The target is a carboxymuconolactone decarboxylase family protein from Chengkuizengella sp. 2205SS18-9.

Target sequence: MLDLSTELSGVFNQFYEKTIEGESLSEKEKVVAILTAATILGDKDTLKNIVISAKQLGFTNEQLGQINGITIAIRGQHLKNQFHVKVENKQANSCCQ

Starting nanobody, numbered sequentially along the chain: QVQLVESGGGLVQAGGSLRLSCTASGRTSKIYAMAWFRQAPGKEREFLATVSRFGLRIYYMDSVKGRFTISRDKGKNTVYLQMDSLKPEDTAVYYCTAREAGEEEYQYWGQGTQVTVSS

Co-folded model of the target and the binder:
Amino acid sequence: MLDLSTELSGVFNQFYEKTIEGESLSEKEKVVAILTAATILGDKDTLKNIVISAKQLGFTNEQLGQINGITIAIRGQHLKNQFHVKVENKQANSCCQ
Amino acid sequence: QVQLVESGGGLVQAGGSLRLSCTASGRTSKIYAMAWFRQAPGKEREFLATVSRFGLRIYYMDSVKGRFTISRDKGKNTVYLQMDSLKPEDTAVYYCTAREAGEEEYQYWGQGTQVTVSS
Repeated sequence: MLDLSTELSGVFNQFYEKTIEGESLSEKEKVVAILTAATILGDKDTLKNIVISAKQLGFTNEQLGQINGITIAIRGQHLKNQFHVKVENKQANSCCQ
Repeated sequence: QVQLVESGGGLVQAGGSLRLSCTASGRTSKIYAMAWFRQAPGKEREFLATVSRFGLRIYYMDSVKGRFTISRDKGKNTVYLQMDSLKPEDTAVYYCTAREAGEEEYQYWGQGTQVTVSS
């Protein structure tokens, strides 16, 4: 629905494209960031396309697997923490928190 | 300055396939997105497809979606248009184009390559 506003859509597109074009990160560092974001969003089309770009830049399957695995591990830890039951110390004087 | 050179145009029978190539040279680091346009005789230029850096944004006009595939190859200096299931209505001059980040219009244009689809 943002496309209904020509002004806001234009500002977003400039932000998006200039962010991707920025030079503070190397091309390989940008691939890592994009792959991670697409994995979290579940964006299958972006994932497919970023993997193609990554291979053209020399990423190995092991490296791509590790980047994805780090993302999964962090999400898994987050899910584990949502159901975490704090084990209360049965001794007086123990710090909680 | 960016220079774009298309190749791969020609004559093909309806239902056939053709692959267009476009190689960029010059200040290619300025290129954020590449696209294909076409112009049939007596018609306005028509946007067909675009692919951005890292393939993050790939977009097709409905008239070619499912039949045409845009891609970029190693070094991002070359863009392709794979055209399948060609129809006589696809007969046109096909232009390779490129733009810099943040620009609304494509600033760099090739000379065009003729595609003719016979019945």

All structures and binding effects described here are computed predictions, not measurements.

## Candidate 1

Q: With the starting nanobody as the parent sequence, the best design so far, what follows from mutating alanine 101 to asparagine in CDR3?

A: Predicted affinity is lower. Ala101 rests against the target's Glu17 and Glu21, but with asparagine the binder cannot be placed reliably. The larger, polar side chain may not fit so close to the target's helix.

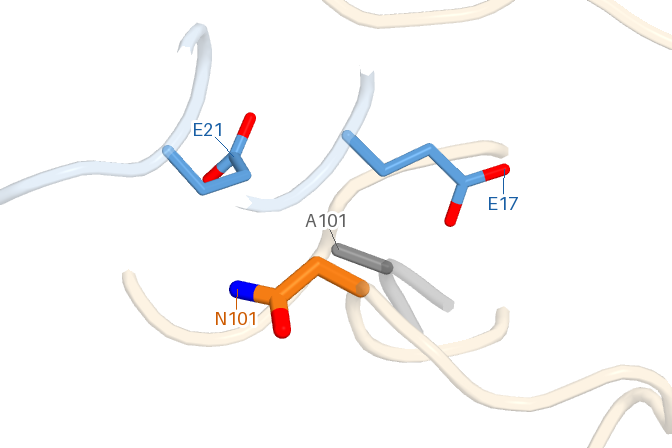
Alanine 101 to asparagine near target Glu17 and Glu21, with the old side chain gray, the new one orange and target residues blue. Dashes in these pictures mark polar contacts in a single prediction; some don't hold up in repeat predictions, and the text doesn't count them.

## Candidate 2

Q: What is the effect of changing glycine 55 to histidine in CDR2?

A: Predicted affinity increases, and this becomes the parent sequence. Glycine offers only a backbone hydrogen bond to the target's Asn49. Histidine keeps it, lies against Asn49 and Ile52, and forms side-chain and backbone hydrogen bonds with target Ser53. A ring that both covers surface and bonds to it probably outweighs the loss of binder Arg57's contacts with target Asn13 and Tyr16.

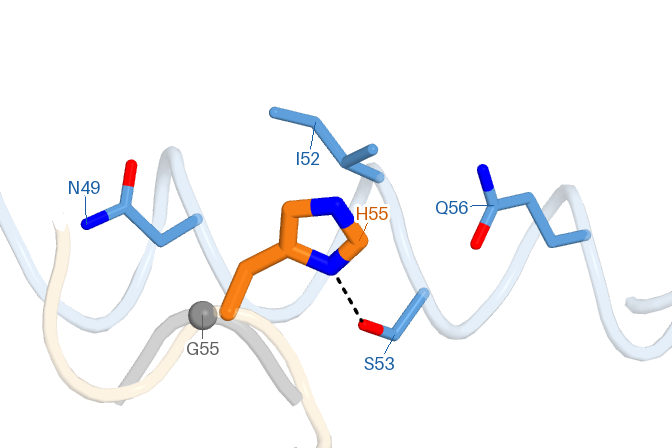
Glycine 55 to histidine, shown with target Asn49, Ile52, Ser53 and Gln56.

## Candidate 3

Q: How does the binder fare when CDR1 carries tyrosine 32 to arginine?

A: It ranks far lower. Tyr32 lies across the target's Glu17, Ile20 and Glu21, and the arginine variant has no dependable binding position. Although a positive charge might seem to suit the glutamates, a flexible chain is probably a poor substitute for the broad tyrosine ring.

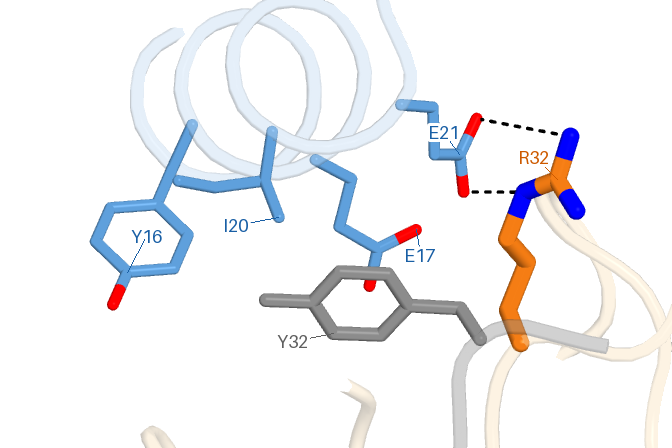
Tyrosine 32 to arginine beside target Tyr16, Glu17, Ile20 and Glu21.

## Candidate 4

Q: What happens when CDR2 is mutated from arginine 53 to proline?

A: Predicted affinity falls sharply. Arg53 forms salt bridges with the target's Glu21 and Glu27, though it also sits near the like charge of target Lys30. With proline, the placement of the binder is uncertain. Proline cannot make those polar contacts, and its rigid backbone may distort the loop.

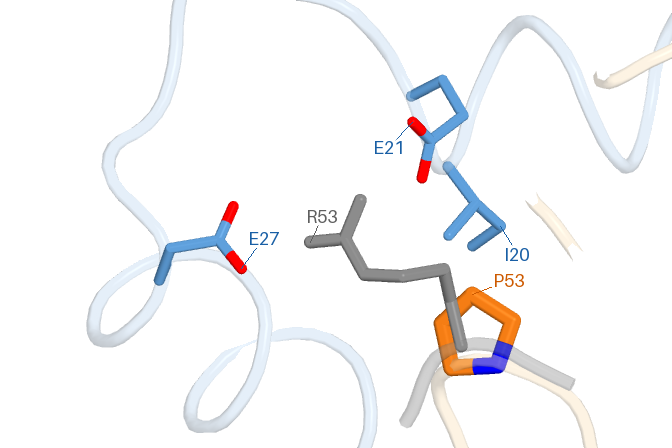
Arginine 53 to proline, overlaid on the parent's pose, with target Ile20, Glu21 and Glu27.

## Candidate 5

Q: Does mutating glutamate 100 to asparagine in CDR3 make a difference?

A: Predicted affinity is essentially unchanged, and the parent sequence stays. Either residue only grazes the target's Glu17. Removing a negative charge near an acidic patch could help in principle, but this one seems too peripheral to matter.

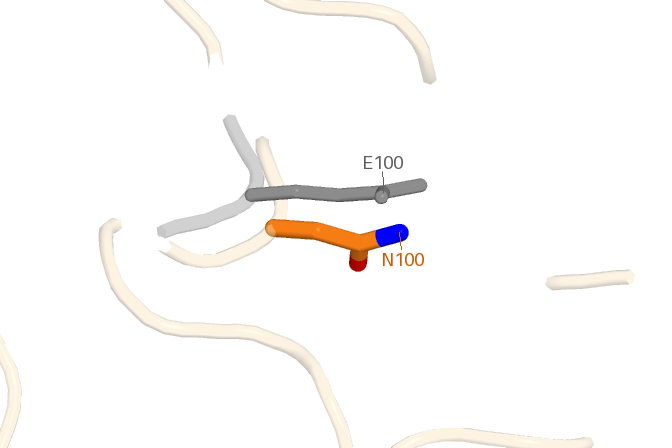
Glutamate 100 to asparagine, with no target residue near enough to draw.

## Candidate 6

Q: What comes of changing arginine 99 to lysine, also in CDR3?

A: The candidate ranks about level with the parent sequence and is not kept. Lysine preserves the salt bridge to the target's Glu17, and binder Ala101 picks up a contact with target Lys18. Either positive side chain appears to serve.

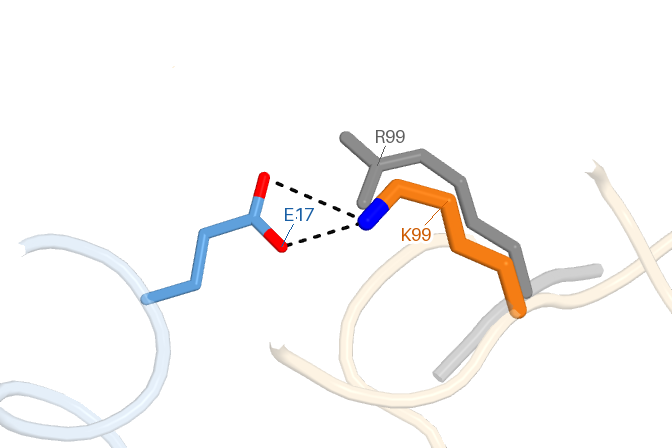
Arginine 99 to lysine next to target Glu17.

## Candidate 7

Q: How does phenylalanine 54 to aspartate in CDR2 affect the design?

A: The mutation is predicted to impair binding. Phe54 nestles among the target's Ile20, Glu27, Lys30, Val31, Ile34, Ile50 and Ser53, and its backbone hydrogen-bonds to Ser53. The aspartate variant yields no trustworthy arrangement. A short, charged group is probably ill suited to this largely hydrophobic pocket.

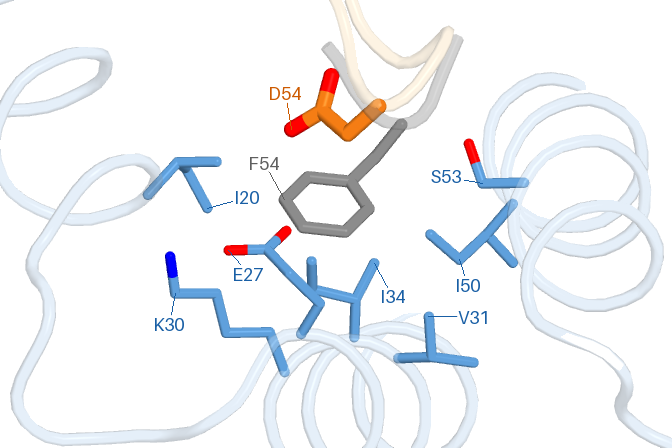
Phenylalanine 54 to aspartate among target Ile20, Glu27, Lys30, Val31, Ile34, Ile50 and Ser53.

## Candidate 8

Q: What about phenylalanine 54 to threonine?

A: Predicted affinity is much lower. The ring's pocket contacts are gone, and no reliable complex emerges. Since threonine is neutral, charge cannot be the whole problem at this position. A short, polar side chain likely leaves too much of the pocket empty.

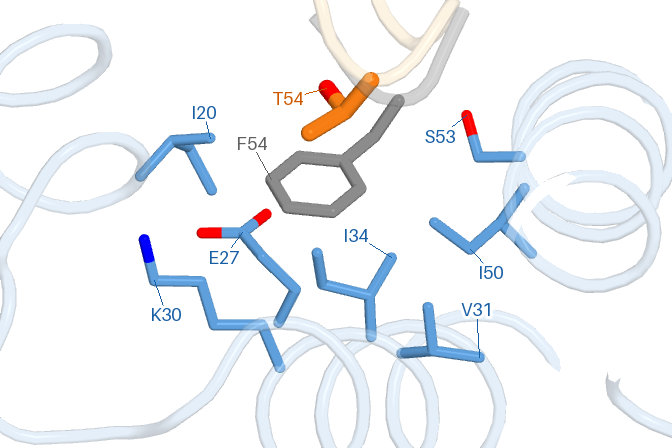
Phenylalanine 54 to threonine, with target Ile20, Glu27, Lys30, Val31, Ile34, Ile50 and Ser53.

## Candidate 9

Q: What does the charge reversal of glutamate 103 to arginine do in CDR3?

A: It leaves predicted affinity about the same and is not carried forward. Like the glutamate, the arginine has only marginal contact with the target's Glu17 and forms no salt bridge. Complementary charge apparently adds little at this distance.

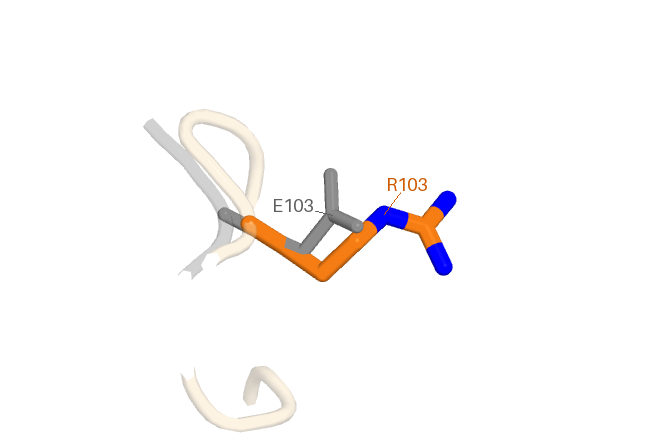
Glutamate 103 to arginine, with no target residue within drawing range.

## Candidate 10

Q: How does the design respond to mutating arginine 99 to glutamine?

A: Its rank hardly moves, so the parent sequence keeps Arg99. The salt bridge with the target's Glu17 becomes a neutral hydrogen bond. Taken with the lysine result, this suggests that a long hydrogen-bond donor is enough here, charged or not.

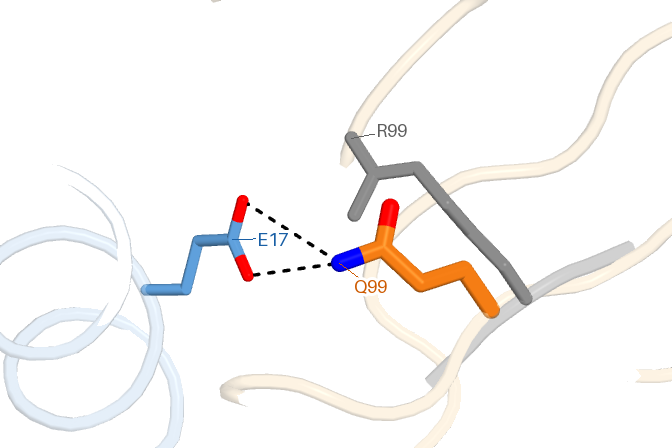
Arginine 99 to glutamine beside target Glu17.

## Candidate 11

Q: What is the result of mutating histidine 55 to leucine?

A: Predicted affinity decreases steeply. His55 contacts the target's Asn49 and Ile52 and hydrogen-bonds to Ser53, whereas the leucine variant has no well-defined pose. Leucine cannot make a side-chain hydrogen bond, and its branched shape may crowd a spot that accepts either glycine or a flat ring.

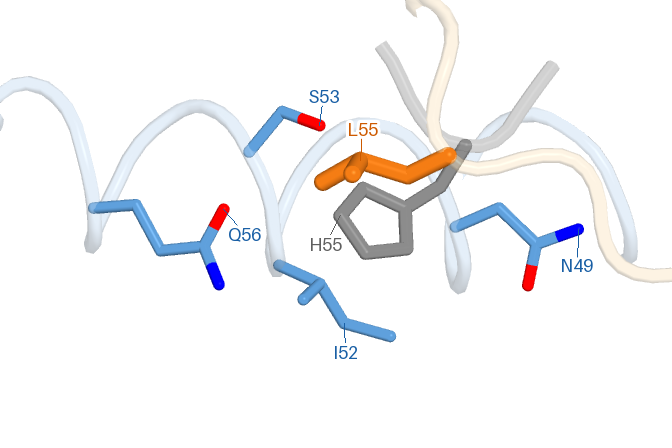
Histidine 55 to leucine, superimposed on the parent's pose, with target Asn49, Ile52, Ser53 and Gln56.

## Candidate 12

Q: Does adding a hydroxyl, by mutating phenylalanine 54 to tyrosine, change anything?

A: Predicted affinity holds roughly steady, and phenylalanine stays. Tyrosine touches the same pocket residues and retains the backbone hydrogen bond to the target's Ser53. The hydroxyl seems to be tolerated, but it gains no bond of its own.

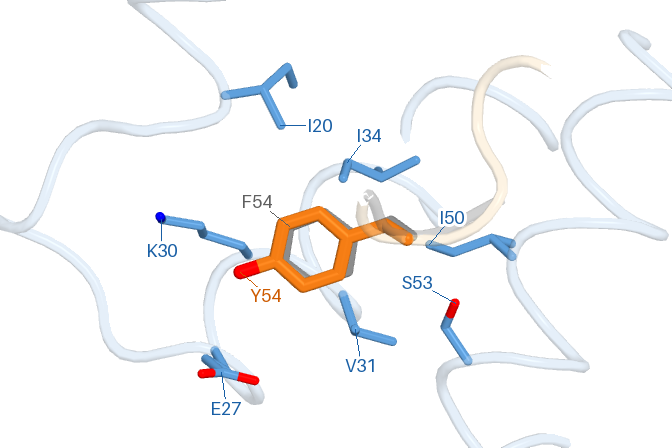
Phenylalanine 54 to tyrosine amid target Ile20, Glu27, Lys30, Val31, Ile34, Ile50 and Ser53.

## Candidate 13

Q: How does arginine 53 to tyrosine compare with the parent sequence?

A: The mutation is predicted to improve binding and is carried forward. The salt bridges to the target's Glu21 and Glu27 disappear, but so does the likely repulsion from its Lys30. Tyrosine lies against target Ile20 and Glu21 and hydrogen-bonds to both Glu27 and Lys30. Its hydroxyl can donate and accept, which plausibly suits this mixed-charge site. The gain comes despite lost contacts between binder Tyr32, Phe54 and Leu56 and target Glu21, Ile20 and Tyr16, respectively.

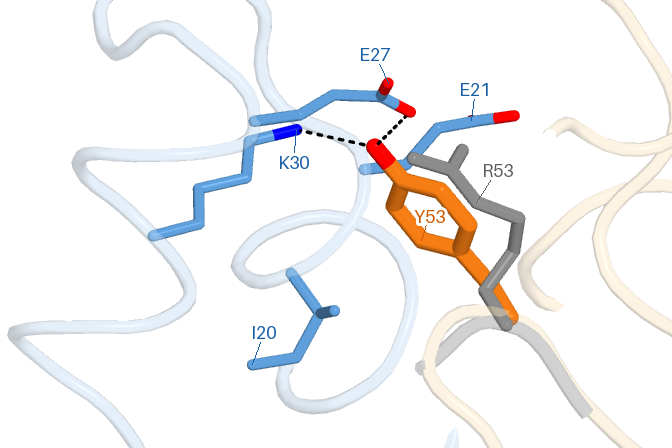
Arginine 53 to tyrosine with target Ile20, Glu21, Glu27 and Lys30.

## Candidate 14

Q: What follows from changing tyrosine 32 to histidine?

A: The candidate ranks lower. Histidine still touches the target's Glu17 and adds a hydrogen bond to Glu21, but gives up Ile20. Binder Arg57 also gains contacts with target Asn13, Tyr16 and Glu17. The extra contacts do not account for the decline, though losing the larger ring's cover over hydrophobic Ile20 might.

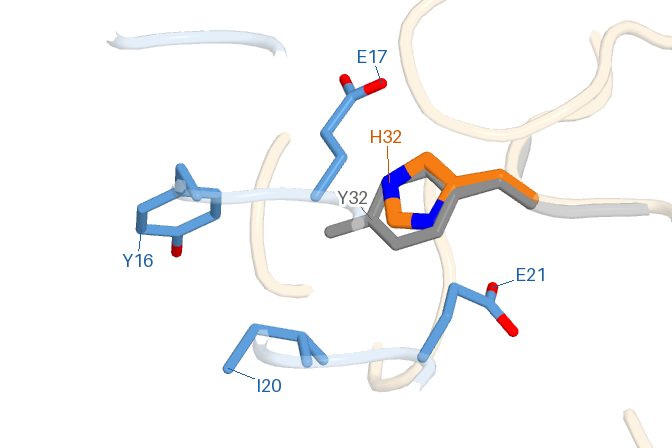
Tyrosine 32 to histidine near target Tyr16, Glu17, Ile20 and Glu21.

## Candidate 15

Q: What is the effect of isoleucine 58 to leucine in CDR2?

A: Predicted affinity is far lower. Ile58 only brushes the target's Asn49, yet the leucine variant cannot be positioned with confidence. The contacts do not explain so large an effect. Isoleucine's branching next to the backbone may help hold CDR2 in shape.

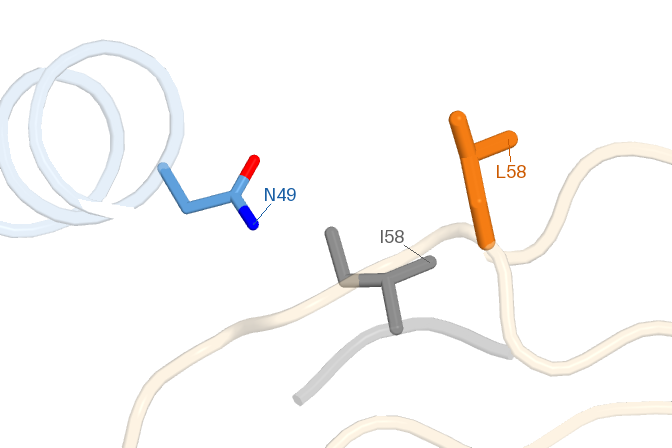
Isoleucine 58 to leucine, laid over the parent's pose, with target Asn49.

## Candidate 16

Q: What happens when tyrosine 32 to phenylalanine, tyrosine 53 to glutamate and glycine 102 to serine are combined?

A: The combination ranks much lower. The binder shifts, leaving Phe32 only skimming the target's Glu17. Glu53 loses the hydrogen bonds to target Glu27 and Lys30 and hardly reaches Tyr16 and Ile20, while Ser102 lacks glycine's backbone bond to Glu17. Binder Phe54 also parts from target Ser53, and His55 from Ile52. Repulsion between Glu53 and the target's glutamates is plausible, but no single mutation can be blamed.

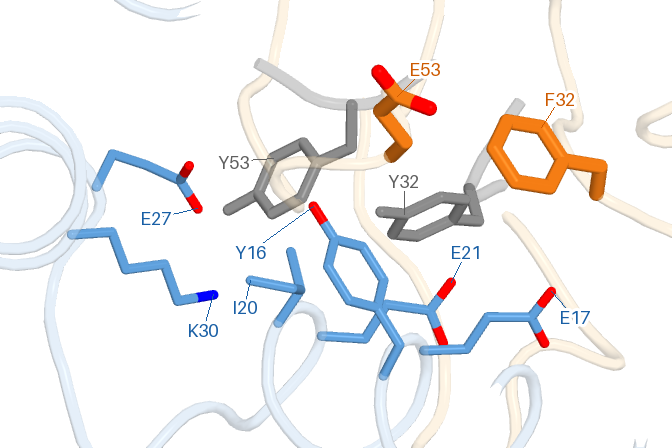
Tyrosine 53 to glutamate and tyrosine 32 to phenylalanine, with target Tyr16, Glu17, Ile20, Glu21, Glu27 and Lys30.

## Candidate 17

Q: How does the binder fare with lysine 30 to valine in CDR1, phenylalanine 54 to leucine and glutamate 103 to glycine together?

A: Predicted affinity is higher, and all three mutations enter the parent sequence. Binder Lys30 only grazes the target's Glu21, and valine makes no lasting contact. Gly103 stays at the fringe of target Glu17. Leu54 retains target Lys30 and Ser53, including the backbone bond, but loses Glu27, Val31, Ile34 and Ile50.

Elsewhere, binder Tyr32 gains contact with target Glu21, Tyr53 with Glu27, and Ile58 with Asn49. The smaller residues may let the loops settle closer, but the benefit cannot be assigned to any one of them.

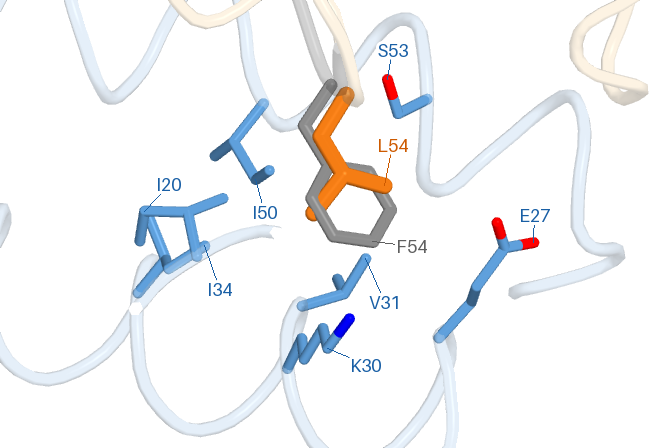
Phenylalanine 54 to leucine among target Ile20, Glu27, Lys30, Val31, Ile34, Ile50 and Ser53.

## Candidate 18

Q: What comes of combining leucine 54 to methionine, histidine 55 to lysine and glycine 102 to serine?

A: Predicted affinity decreases greatly. Met54 reaches the target's Val31 and Ile50, and Ser102 touches its Gln14. Lys55 hydrogen-bonds to target Gln56 instead of Ser53 and no longer lies against Asn49, though its backbone bond there remains. Binder Tyr32, Ile58 and Arg72 lose their links to target Glu21, Asn49 and Gln56, respectively. Losing histidine may matter, as it seems to in candidate 11, but the three effects cannot be separated.

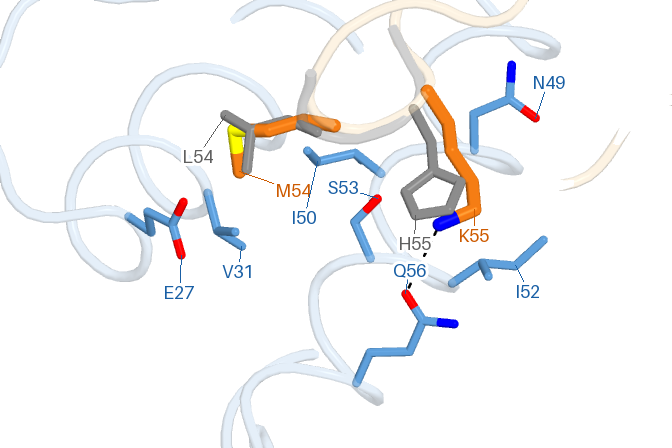
Leucine 54 to methionine and histidine 55 to lysine, with target Glu27, Val31, Asn49, Ile50, Ile52, Ser53 and Gln56.

## Candidate 19

Q: What does glycine 102 to leucine do on its own?

A: It is predicted to impair binding, so glycine stays. Leucine keeps the backbone hydrogen bond to the target's Glu17 and adds contact with Gln14. However, binder Tyr32 loses target Ile20 and Glu21, and Tyr53 also loses Glu21. A side chain here may nudge the binder away from more valuable contacts.

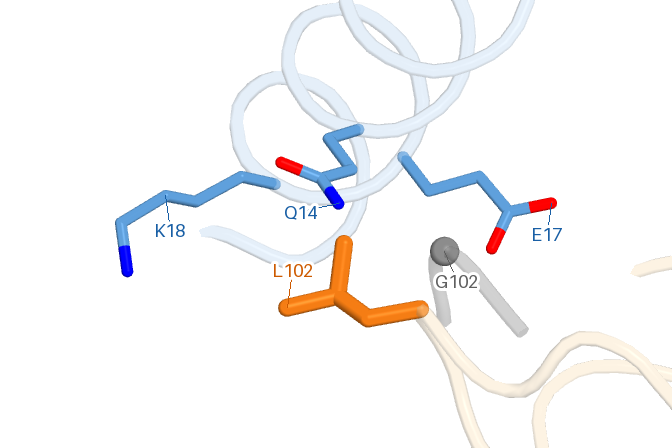
Glycine 102 to leucine beside target Gln14, Glu17 and Lys18.

## The resulting design

Candidate 17 is the best overall and ranks far higher than the starting nanobody, with a moderately confident predicted interface. It carries lysine 30 to valine, arginine 53 to tyrosine, phenylalanine 54 to leucine, glycine 55 to histidine and glutamate 103 to glycine.

Final sequence: QVQLVESGGGLVQAGGSLRLSCTASGRTSVIYAMAWFRQAPGKEREFLATVSYLHLRIYYMDSVKGRFTISRDKGKNTVYLQMDSLKPEDTAVYYCTAREAGGEEYQYWGQGTQVTVSS

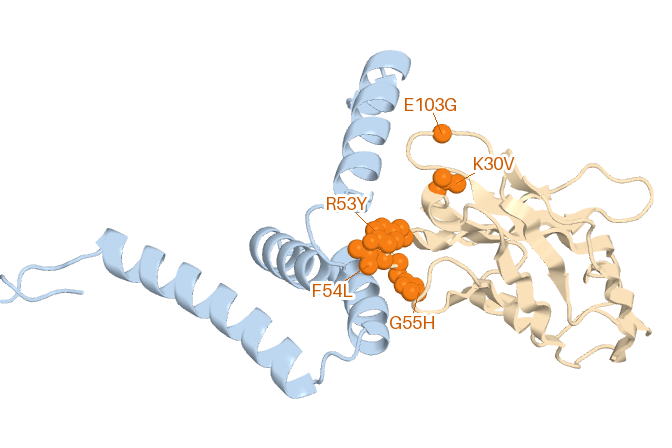
The whole final complex, with the target pale blue, the binder pale orange and the side chains that differ from the start as orange spheres.

## What this target wants from a binder

The predictions favor an interface centered on CDR2, set against the target's helices. Binder position 53 does best with tyrosine, which covers target Ile20 and Glu21 and bonds to the oppositely charged Glu27 and Lys30. Position 54 suits a sizable, mostly hydrophobic side chain: phenylalanine, tyrosine or, alongside its companion mutations, leucine. Position 55 favors histidine, which combines contact along target Asn49 and Ile52 with a hydrogen bond to Ser53. Binder Leu56 against target Ile20 and Ile34, and framework Arg72 and Lys74 at target Gln56, also contribute contacts but are not varied here.

Around the target's Glu17 and Glu21, the predictions favor tyrosine at binder position 32, small residues at 101 and 102, and a long hydrogen-bond donor at 99. Charge at 100 and 103 matters little. They argue against arginine or histidine at 32, proline at 53, short polar residues at 54, leucine at 55 or 58, and added bulk at 101 or 102. A new contact or a complementary charge is not enough by itself, especially when neighboring residues lose their hold on the target.